# A nanobody against a Rad60/SUMO-like domain

The target is a Rad60/SUMO-like domain containing protein from the plant family Cannabaceae, and the sequence may represent just one domain of it.

Target sequence: MDSNSNKRKSMEVAPGDDNDQDDDDGIPTLGITVLSQGTATSETYFQIKINCPLFKLLKTFCRHQNVDYKTMQFLYNGKRIHPKQTPKSLNMKDGDQIDAISHIDGGGAF

Starting nanobody (VHH), 120 residues: EVQVVESGGGLVQPGGSLRLSCAASGFSFSGGKVVIGWYRQAPGNQHERVAIILPNDTTRYPDSVKGRFTISRDNAKNTGYLQMNSLKSEDTAVYYCAAWITSFPSRQYWGQGTQVTVSS

Here is the predicted structure of the unmutated complex.
């Protein structure tokens, strides 16, 4: 198998990933997407350790999209994400989706 | 120039099957870092993700299609697929393929869509 790896890794929220298995600290990671359907639809993929606060992922998303975090609402399964929650605390699975909604445009419906 | 193009849509009776294809050009799946997603949009609705396949071949589906739809890819052909079985009228929509490389998340390539109509 090629050394397929998400560890290259401009997209990793919590770096620190060399090991004989890819991860020195043994903490698993998940691939999570953030879907935004405001003025244009986009989806951004992140690799995140299951114990990492989602705030770090969401702040990175906002920096990438050049938007202010405070203007956004983030939902997982229709429920708001609190900044200290982690993929583990929400029991997230690989490939799960977070929905990003701008408070200003209310989800882009006009 | 990078493009993805969907094909395989059409008119089908309820209970029928279709296989959609997503052909990529201008970049290669063989690097092993490609994510493919299938999305659909019916008139008046937002896009709904109906399938995603990650670089490690993990797949995810929403409950609305789980068990009926299967995403796959053939890296040698630079093509993703969506097998849609047991189709229902509520599956009627334009289906879009999106592809991107995980090494930089900002560059997602969307196709122009293929119509799927499920009607008696």
């Amino acid at each position: 198998m090629d050394s397929n790896s998400n560890k290259r890794k401009s997209m990793e929220v919590a770096p620190g990933d060399d090991n004989d298995q890819d991860d020195d600290d043994g903490i698993p990671t998940l691939g999570i997407t953030v879907l935004s359907q405001g003025t244009a639809t986009s989806e951004t993929y992140f690799q995140i350790k299951i114990n990492c606060p989602l705030f770090k992922l969401l702040k990175t998303f906002c920096r990438h999209q050049n938007v202010d975090y405070k203007t956004m609402q983030f939902l997982y399964n229709g429920k708001r994400i609190h900044p200290k929650q982690t993929p583990k605390s929400l029991n997230m699975k690989d490939g799960d989706q977070i929905d990003a909604i701008s408070h200003i445009d209310g989800g882009g419906a006009f | 120039e990078v493009q993805v193009v969907e094909s395989g849509g059409g008119l089908v009776q309820p209970g029928g099957s279709l296989r959609l294809s997503c052909a990529a050009s201008g970049f290669s799946f063989s690097g092993g870092k490609v994510v493919i997603g299938w999305y659909r949009q019916a008139p008046g609705n937002q896009h709904e993700r109906v399938a995603i396949i990650l670089p490690n071949d993990t797949t995810r589906y929403p409950d609305s299609v789980k068990g009926r739809f299967t995403i796959s890819r053939d890296n040698a052909k630079n093509t993703g697929y969506l097998q849609m079985n047991s189709l229902k009228s509520e599956d009627t929509a334009v289906y879009y393929c999106a592809a991107w490389i995980t090494s930089f998340p900002s560059r997602q390539y969307w196709g122009q869509g293929t119509q799927v109509t499920v009607s008696s």

The site consists mainly of strands and their adjoining loops. At its center, target E43 meets Y39 and R49 of the binder's framework, along with W100 and Q108 of its CDR3 loop. Binder V35 and T102 rest against target Y45, while CDR2 covers target D94, G95 and D96.

All structures and effects on binding here are computed predictions, plausible but not measured. Each trial alters the parent, meaning the best design so far, and is compared with it.

## CDR3 and CDR1 beside the target's strands

Trial 1. If the binder is changed from T to F at position 102, it is predicted to bind less strongly. Binder T102 lies against target Y45, whereas the variant has no reliable placement on the target. Two aromatic rings can pair well, but this spot may only have room for a small side chain.

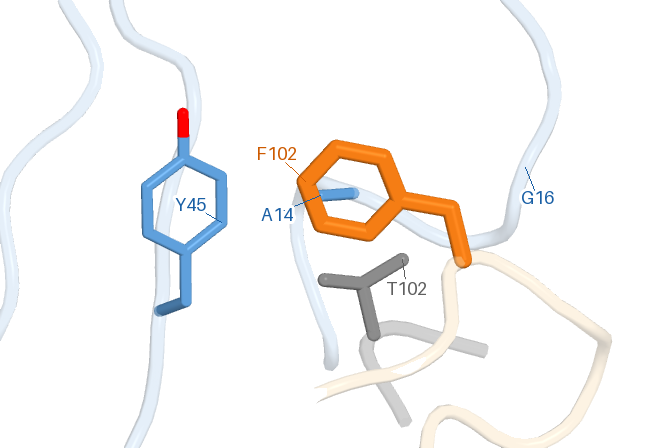
T to F at position 102 near target A14, G16 and Y45, with the old side chain gray, the new one orange and target residues blue. Only one of the repeated predictions is pictured each time, with dashes for its possible hydrogen bonds; the text counts only contacts that most of the models share.

Trial 2. After K to R at position 33, P to D at position 105 and Q to P at position 108, the binder is expected to bind more loosely. In the parent, K33 has no steady partner, P105 rests on target M11 and T44, and Q108 hydrogen-bonds to the backbone of target E43. The variant's pose is uncertain. Moving a proline could reshape CDR3, though no single change can be blamed.

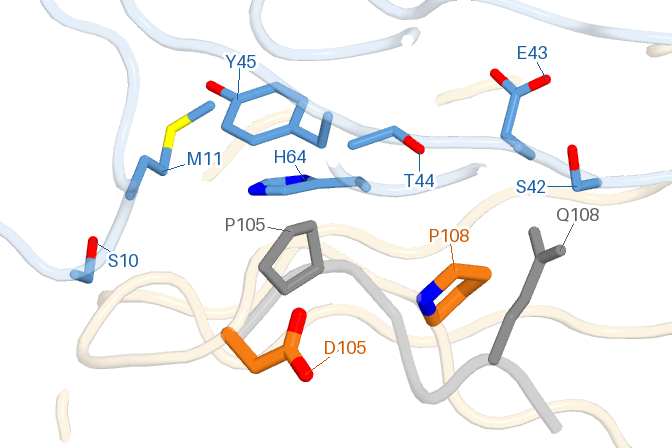
P to D at position 105 and Q to P at position 108, with target M11, E43 and T44.

Trial 3. With P to N at position 105, S to R at position 106 and Q to M at position 108 present, the binder's predicted hold loosens. Binder S106 makes no lasting contact, but the interactions of P105 and Q108 are again at stake, and no dependable complex emerges. Asparagine lacks proline's nonpolar ring and methionine lacks glutamine's amide, so either loss might contribute.

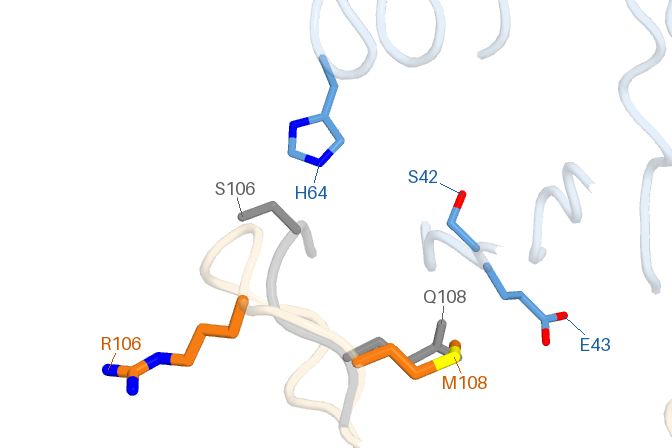
Q to M at position 108 and S to R at position 106, laid onto the parent's pose near target S42, E43 and H64.

Trial 4. If K to T at position 33 is tested, it is expected to come out behind the parent. This CDR1 lysine has no consistent contact with the target, yet the threonine variant cannot be placed with confidence. The contacts do not explain the result.

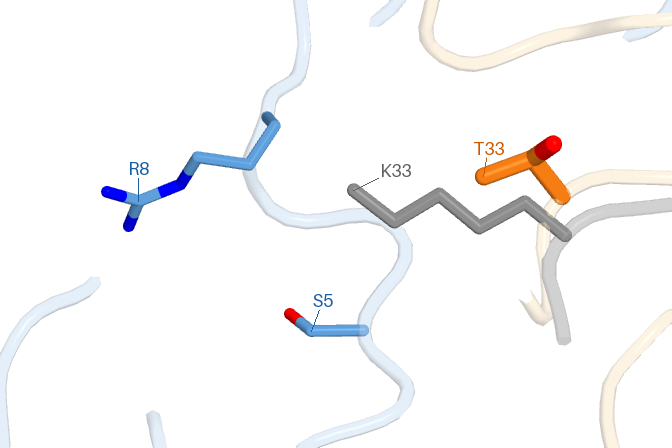
K to T at position 33, overlaid on the parent's pose with target S5 and R8.

Trial 5. In predicted binding, Q to Y at position 108 is a step backward from the parent. Binder Q108 both lies against target E43 and hydrogen-bonds to its backbone. With tyrosine the binding arrangement is unclear, perhaps because a large, rigid ring fits poorly where a flexible amide sits.

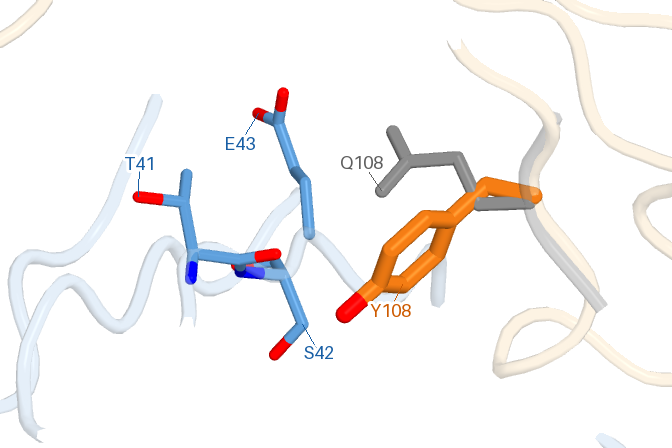
Q to Y at position 108, laid onto the parent's pose beside target T41, S42 and E43.

Trial 6. If the binder carries S to V at position 106, it is predicted to bind less strongly. The serine has no steady contact to lose, but the variant finds no convincing pose. This part of CDR3 may prefer a small polar residue to a branched, nonpolar one.

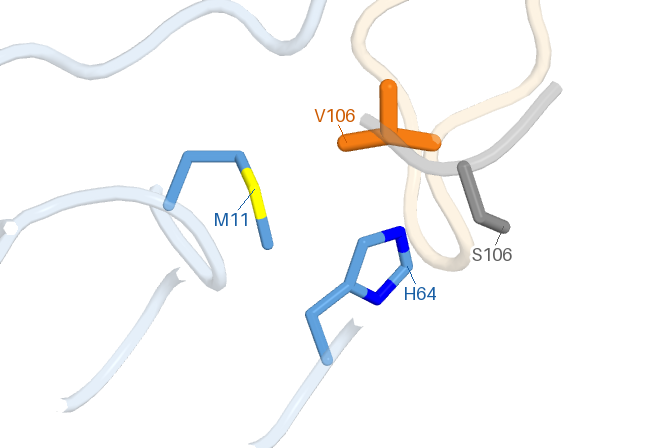
S to V at position 106, overlaid on the parent's pose with target M11 and H64.

Trial 7. After S to K at position 30, the modelled binding is looser. Binder S30, in CDR1, does not regularly touch the target, and the lysine variant has no well-defined placement. Nothing in the contacts accounts for the loss.

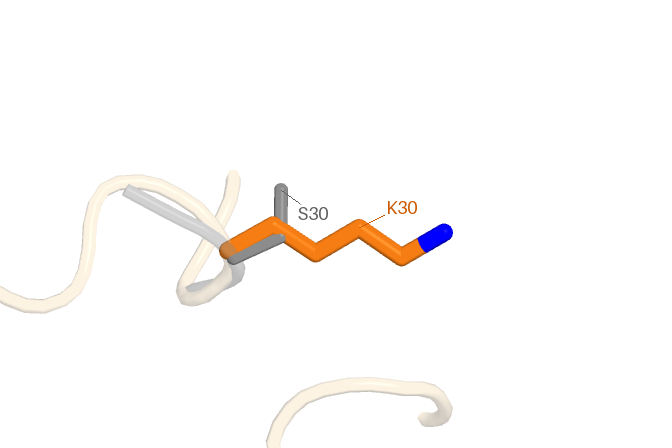
S to K at position 30 in the parent's pose, with no target residue close enough to draw.

## CDR2 and CDR3 around the acidic residues

Trial 8. Provided T to A at position 58 is present, the binder's hold is expected to loosen. Binder T58, in CDR2, only grazes target D94, and the alanine variant gives no trustworthy complex. Threonine's hydroxyl may suit this acidic neighbor, although so light a contact is thin evidence.

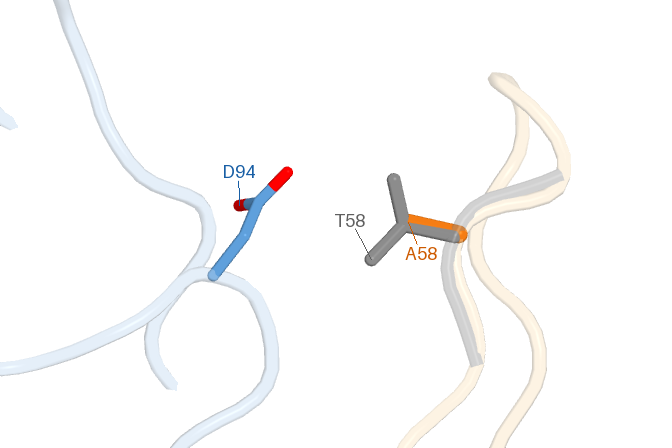
T to A at position 58, laid onto the parent's pose beside target D94.

Trial 9. If W to R at position 100 is tested, it is predicted to fall behind the parent. Binder W100 leans on target E43 and Y45. Arginine could in principle pair with the glutamate, but no reliable pose results. Binder R49 already supplies that salt bridge, so nonpolar packing is probably more useful here than another positive charge.

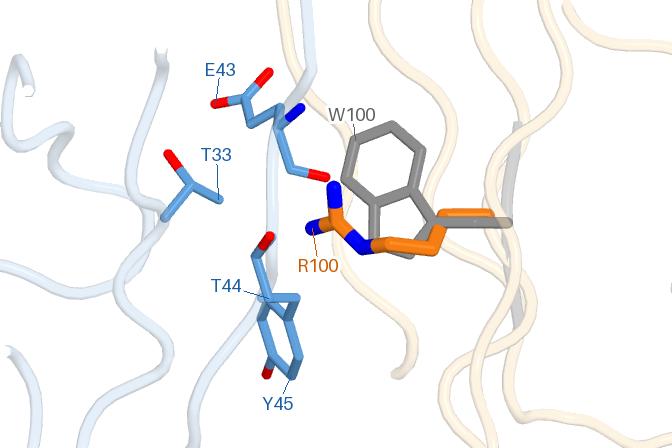
W to R at position 100, overlaid on the parent's pose with target T33, E43, T44 and Y45.

Trial 10. In computed binding, combining V to L at position 34, N to S at position 56 and W to R at position 100 is a step backward. Binder V34 has no regular partner, while N56 hydrogen-bonds to target D94, which a shorter serine might not reach. The variant's placement is unresolved. Since R100 is unfavorable alone, we learn little about the other two changes.

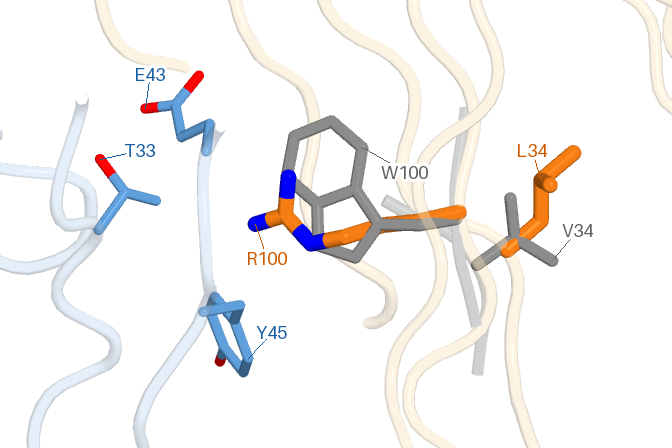
W to R at position 100 and V to L at position 34, laid onto the parent's pose near target T33, E43 and Y45.

Trial 11. If the only change is S to R at position 106, the binder is predicted to bind less strongly. This isolates one part of trial 3. The serine has no firm contact, and arginine, like valine, leaves the pose in doubt. Both are larger than serine, so size may matter.

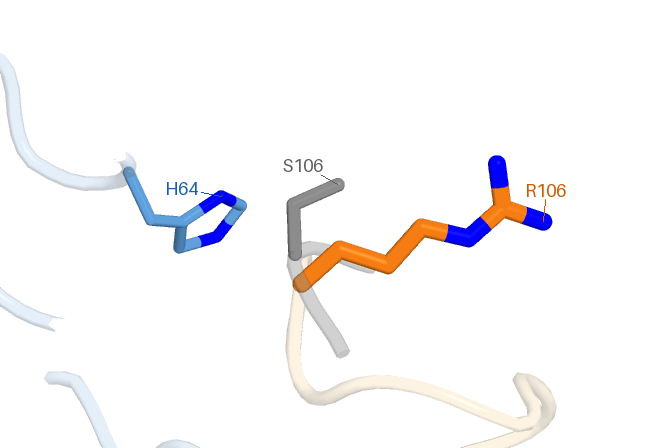
S to R at position 106, overlaid on the parent's pose beside target H64.

Trial 12. After T to R at position 58, the binder is expected to bind more loosely. The threonine brushes target D94, but offering that aspartate an opposite charge yields no credible complex. Taken with alanine, this suggests that a compact polar side chain suits the position.

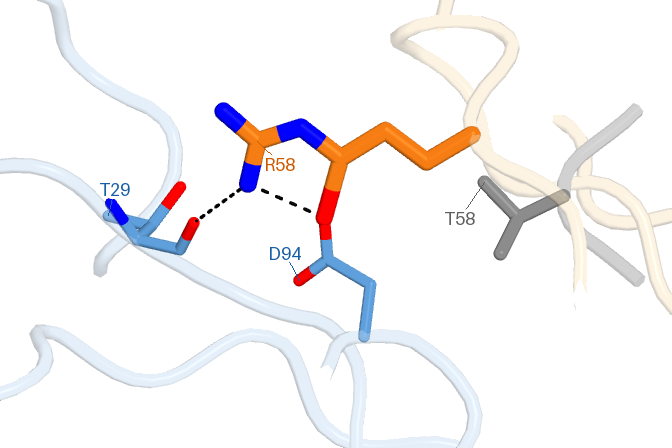
T to R at position 58, with target T29 and D94.

Trial 13. With L to Q at position 54 in place, the predicted hold loosens. Binder L54 covers target D94 and G95, whereas the variant's contacts cannot be assigned reliably. Glycine leaves its backbone exposed, and leucine plausibly packs against that surface better than polar glutamine does.

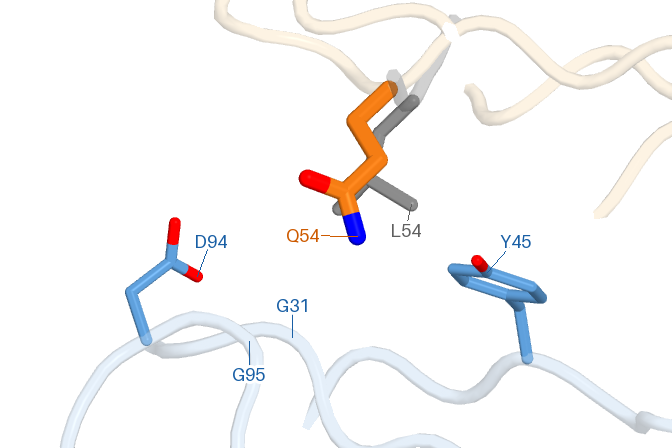
L to Q at position 54, with target G31, Y45, D94 and G95.

Trial 14. If R to N at position 60, F to D at position 104 and Q to H at position 108 are tested together, they are expected to come out ahead of the parent. All three carry forward, and this variant replaces the starting design as parent.

Binder R60 lies against target K93 and G95 and forms a salt bridge with target D96. Its replacement, N60, keeps the G95 contact and hydrogen-bonds to D96 and the backbone of D94. Binder F104 skims target S10 and Q108 engages target E43, but neither D104 nor H108 has a steady partner.

The pose also shifts. Binder H47 gains a hydrogen bond to target Q37, and binder I52 settles on target G95. Meanwhile, binder N56 loses its bond to target D94, and binder W100 leaves target Y45. A short amide at position 60 may fit the target's loop more closely, but the credit belongs to the combination.

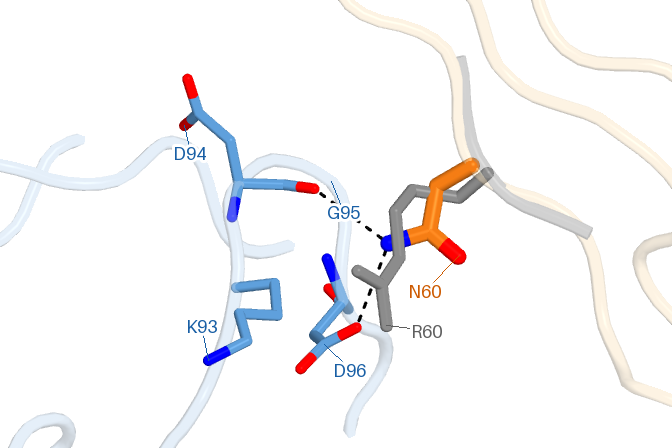
R to N at position 60, with target K93, D94, G95 and D96.

## Along CDR3 and its neighbors

Trial 15. In predicted binding, W to I at position 100 is a large improvement over the parent, and it is kept. In the parent, W100 presses on target E43 and hydrogen-bonds to its backbone, while I100 retains only the packing. The binder shifts, bringing its P105 onto target P15 and easing its I52 off target G95.

A smaller hydrophobic side chain may let CDR3 seat better, outweighing the lost hydrogen bond. That reading also fits the result with arginine, which is long and charged.

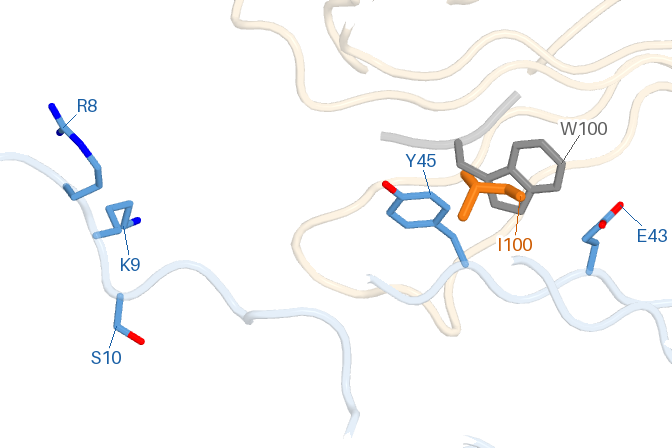
W to I at position 100, with target S10, E43 and Y45.

Trial 16. If the binder is changed from S to G at position 103, it is predicted to bind more strongly, so this variant becomes the parent. The serine has no lasting contact, and glycine only grazes target M11. Nearby, binder D104 gains a hydrogen bond to H64 in the target's helix, binder P105 moves from target P15 to H64, and binder S106 bonds to the backbone of target Y45. Glycine permits unusual backbone angles, which may help these neighbors reach the target.

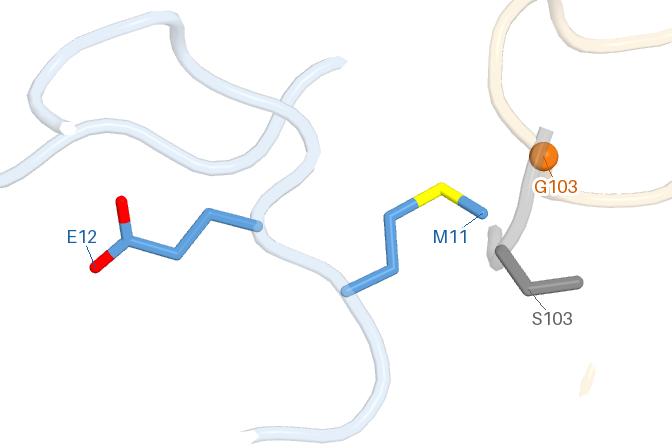
S to G at position 103, with target M11 and E12.

Trial 17. After V to L at position 35, I to V at position 52 and S to L at position 106, the binder is expected to bind more loosely, and the parent stays. Binder L35 meets target Y45 as valine does. Binder I52 lightly touches target T33 and G95, while V52 brushes only the latter.

At position 106, leucine gives up the hydrogen bond to the backbone of target Y45 for a faint contact with target H64, and binder D104 loses its bond to that histidine. This agrees with a preference for serine at position 106, although the three effects cannot be separated.

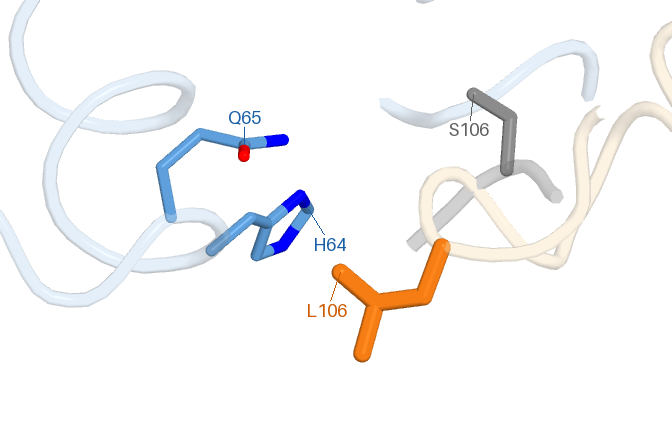
S to L at position 106 near target H64 and Q65, with the parent laid onto the variant's pose.

Trial 18. Provided H to Q at position 108 is present, the binder's hold is predicted to tighten, and this return to the starting residue is kept. In this parent, H108 lies against target S42 and E43 and hydrogen-bonds to the E43 backbone. Glutamine does the same. Elsewhere, hydrogen bonds disappear between binder D104 and target H64, binder S106 and the target Y45 backbone, and binder W110 and the target T41 backbone.

The contacts therefore do not explain the gain. A flexible amide may fit this strand better than a ring, as the tyrosine variant also suggests.

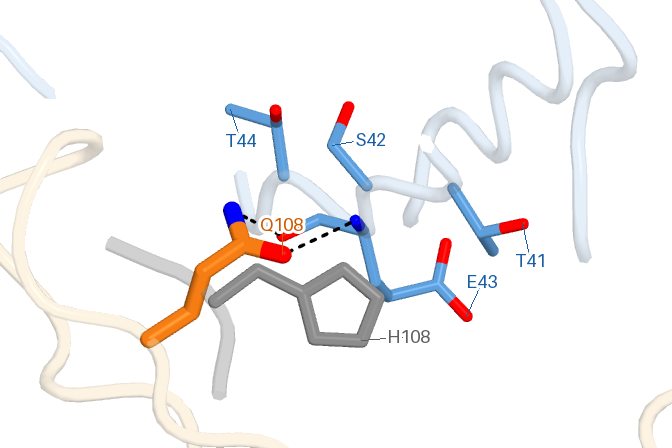
H to Q at position 108, with target T41, S42, E43 and T44.

## The whole interface

The best design comes from trial 18 and is predicted to bind far better than the start. It carries R to N at position 60, W to I at position 100, S to G at position 103 and F to D at position 104, and its interface is modelled with confidence.

Final sequence: EVQVVESGGGLVQPGGSLRLSCAASGFSFSGGKVVIGWYRQAPGNQHERVAIILPNDTTNYPDSVKGRFTISRDNAKNTGYLQMNSLKSEDTAVYYCAAIITGDPSRQYWGQGTQVTVSS

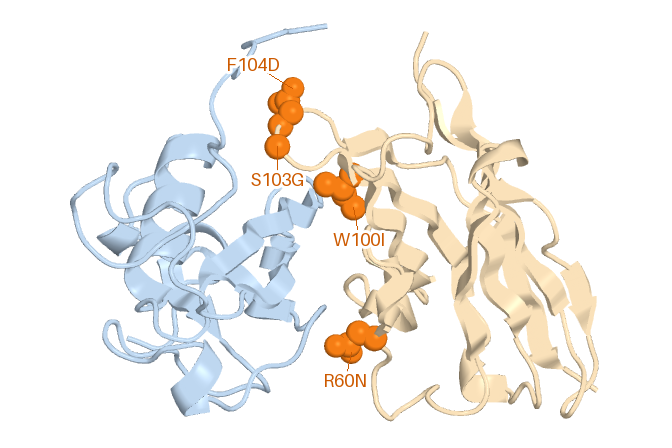
The whole final complex, with the target pale blue, the binder pale orange and side chains that differ from the start as orange spheres.

The predictions favor a binder that surrounds target E43 with a salt bridge from R49, hydrogen bonds from Y39 and Q108, and compact hydrophobic packing from I100. The framework contributes more broadly too, although it is not varied here: binder R49 also bonds to target T33, G95 and Q97, while binder Q46, H47 and W110 cover target Q37, T41 and S42.

Against the target loop from D94 to D96, the favored binder offers nonpolar L54, small polar T58 and the amide of N60, which is supported only as part of a combination. Small side chains at binder positions 35 and 102 meet target Y45. Glycine is favored at position 103, in a loop that sets binder P105 against target M11 and H64.

The predictions argue against arginine or bulky tryptophan at binder position 100, rings at 102 and 108, glutamine at 54, alanine or arginine at 58, and larger replacements for S106. They also favor keeping binder S30 and K33, even though neither has a steady contact. An acidic site does not automatically reward positive charge, and here the predictions lean toward side chains of modest size that fit closely.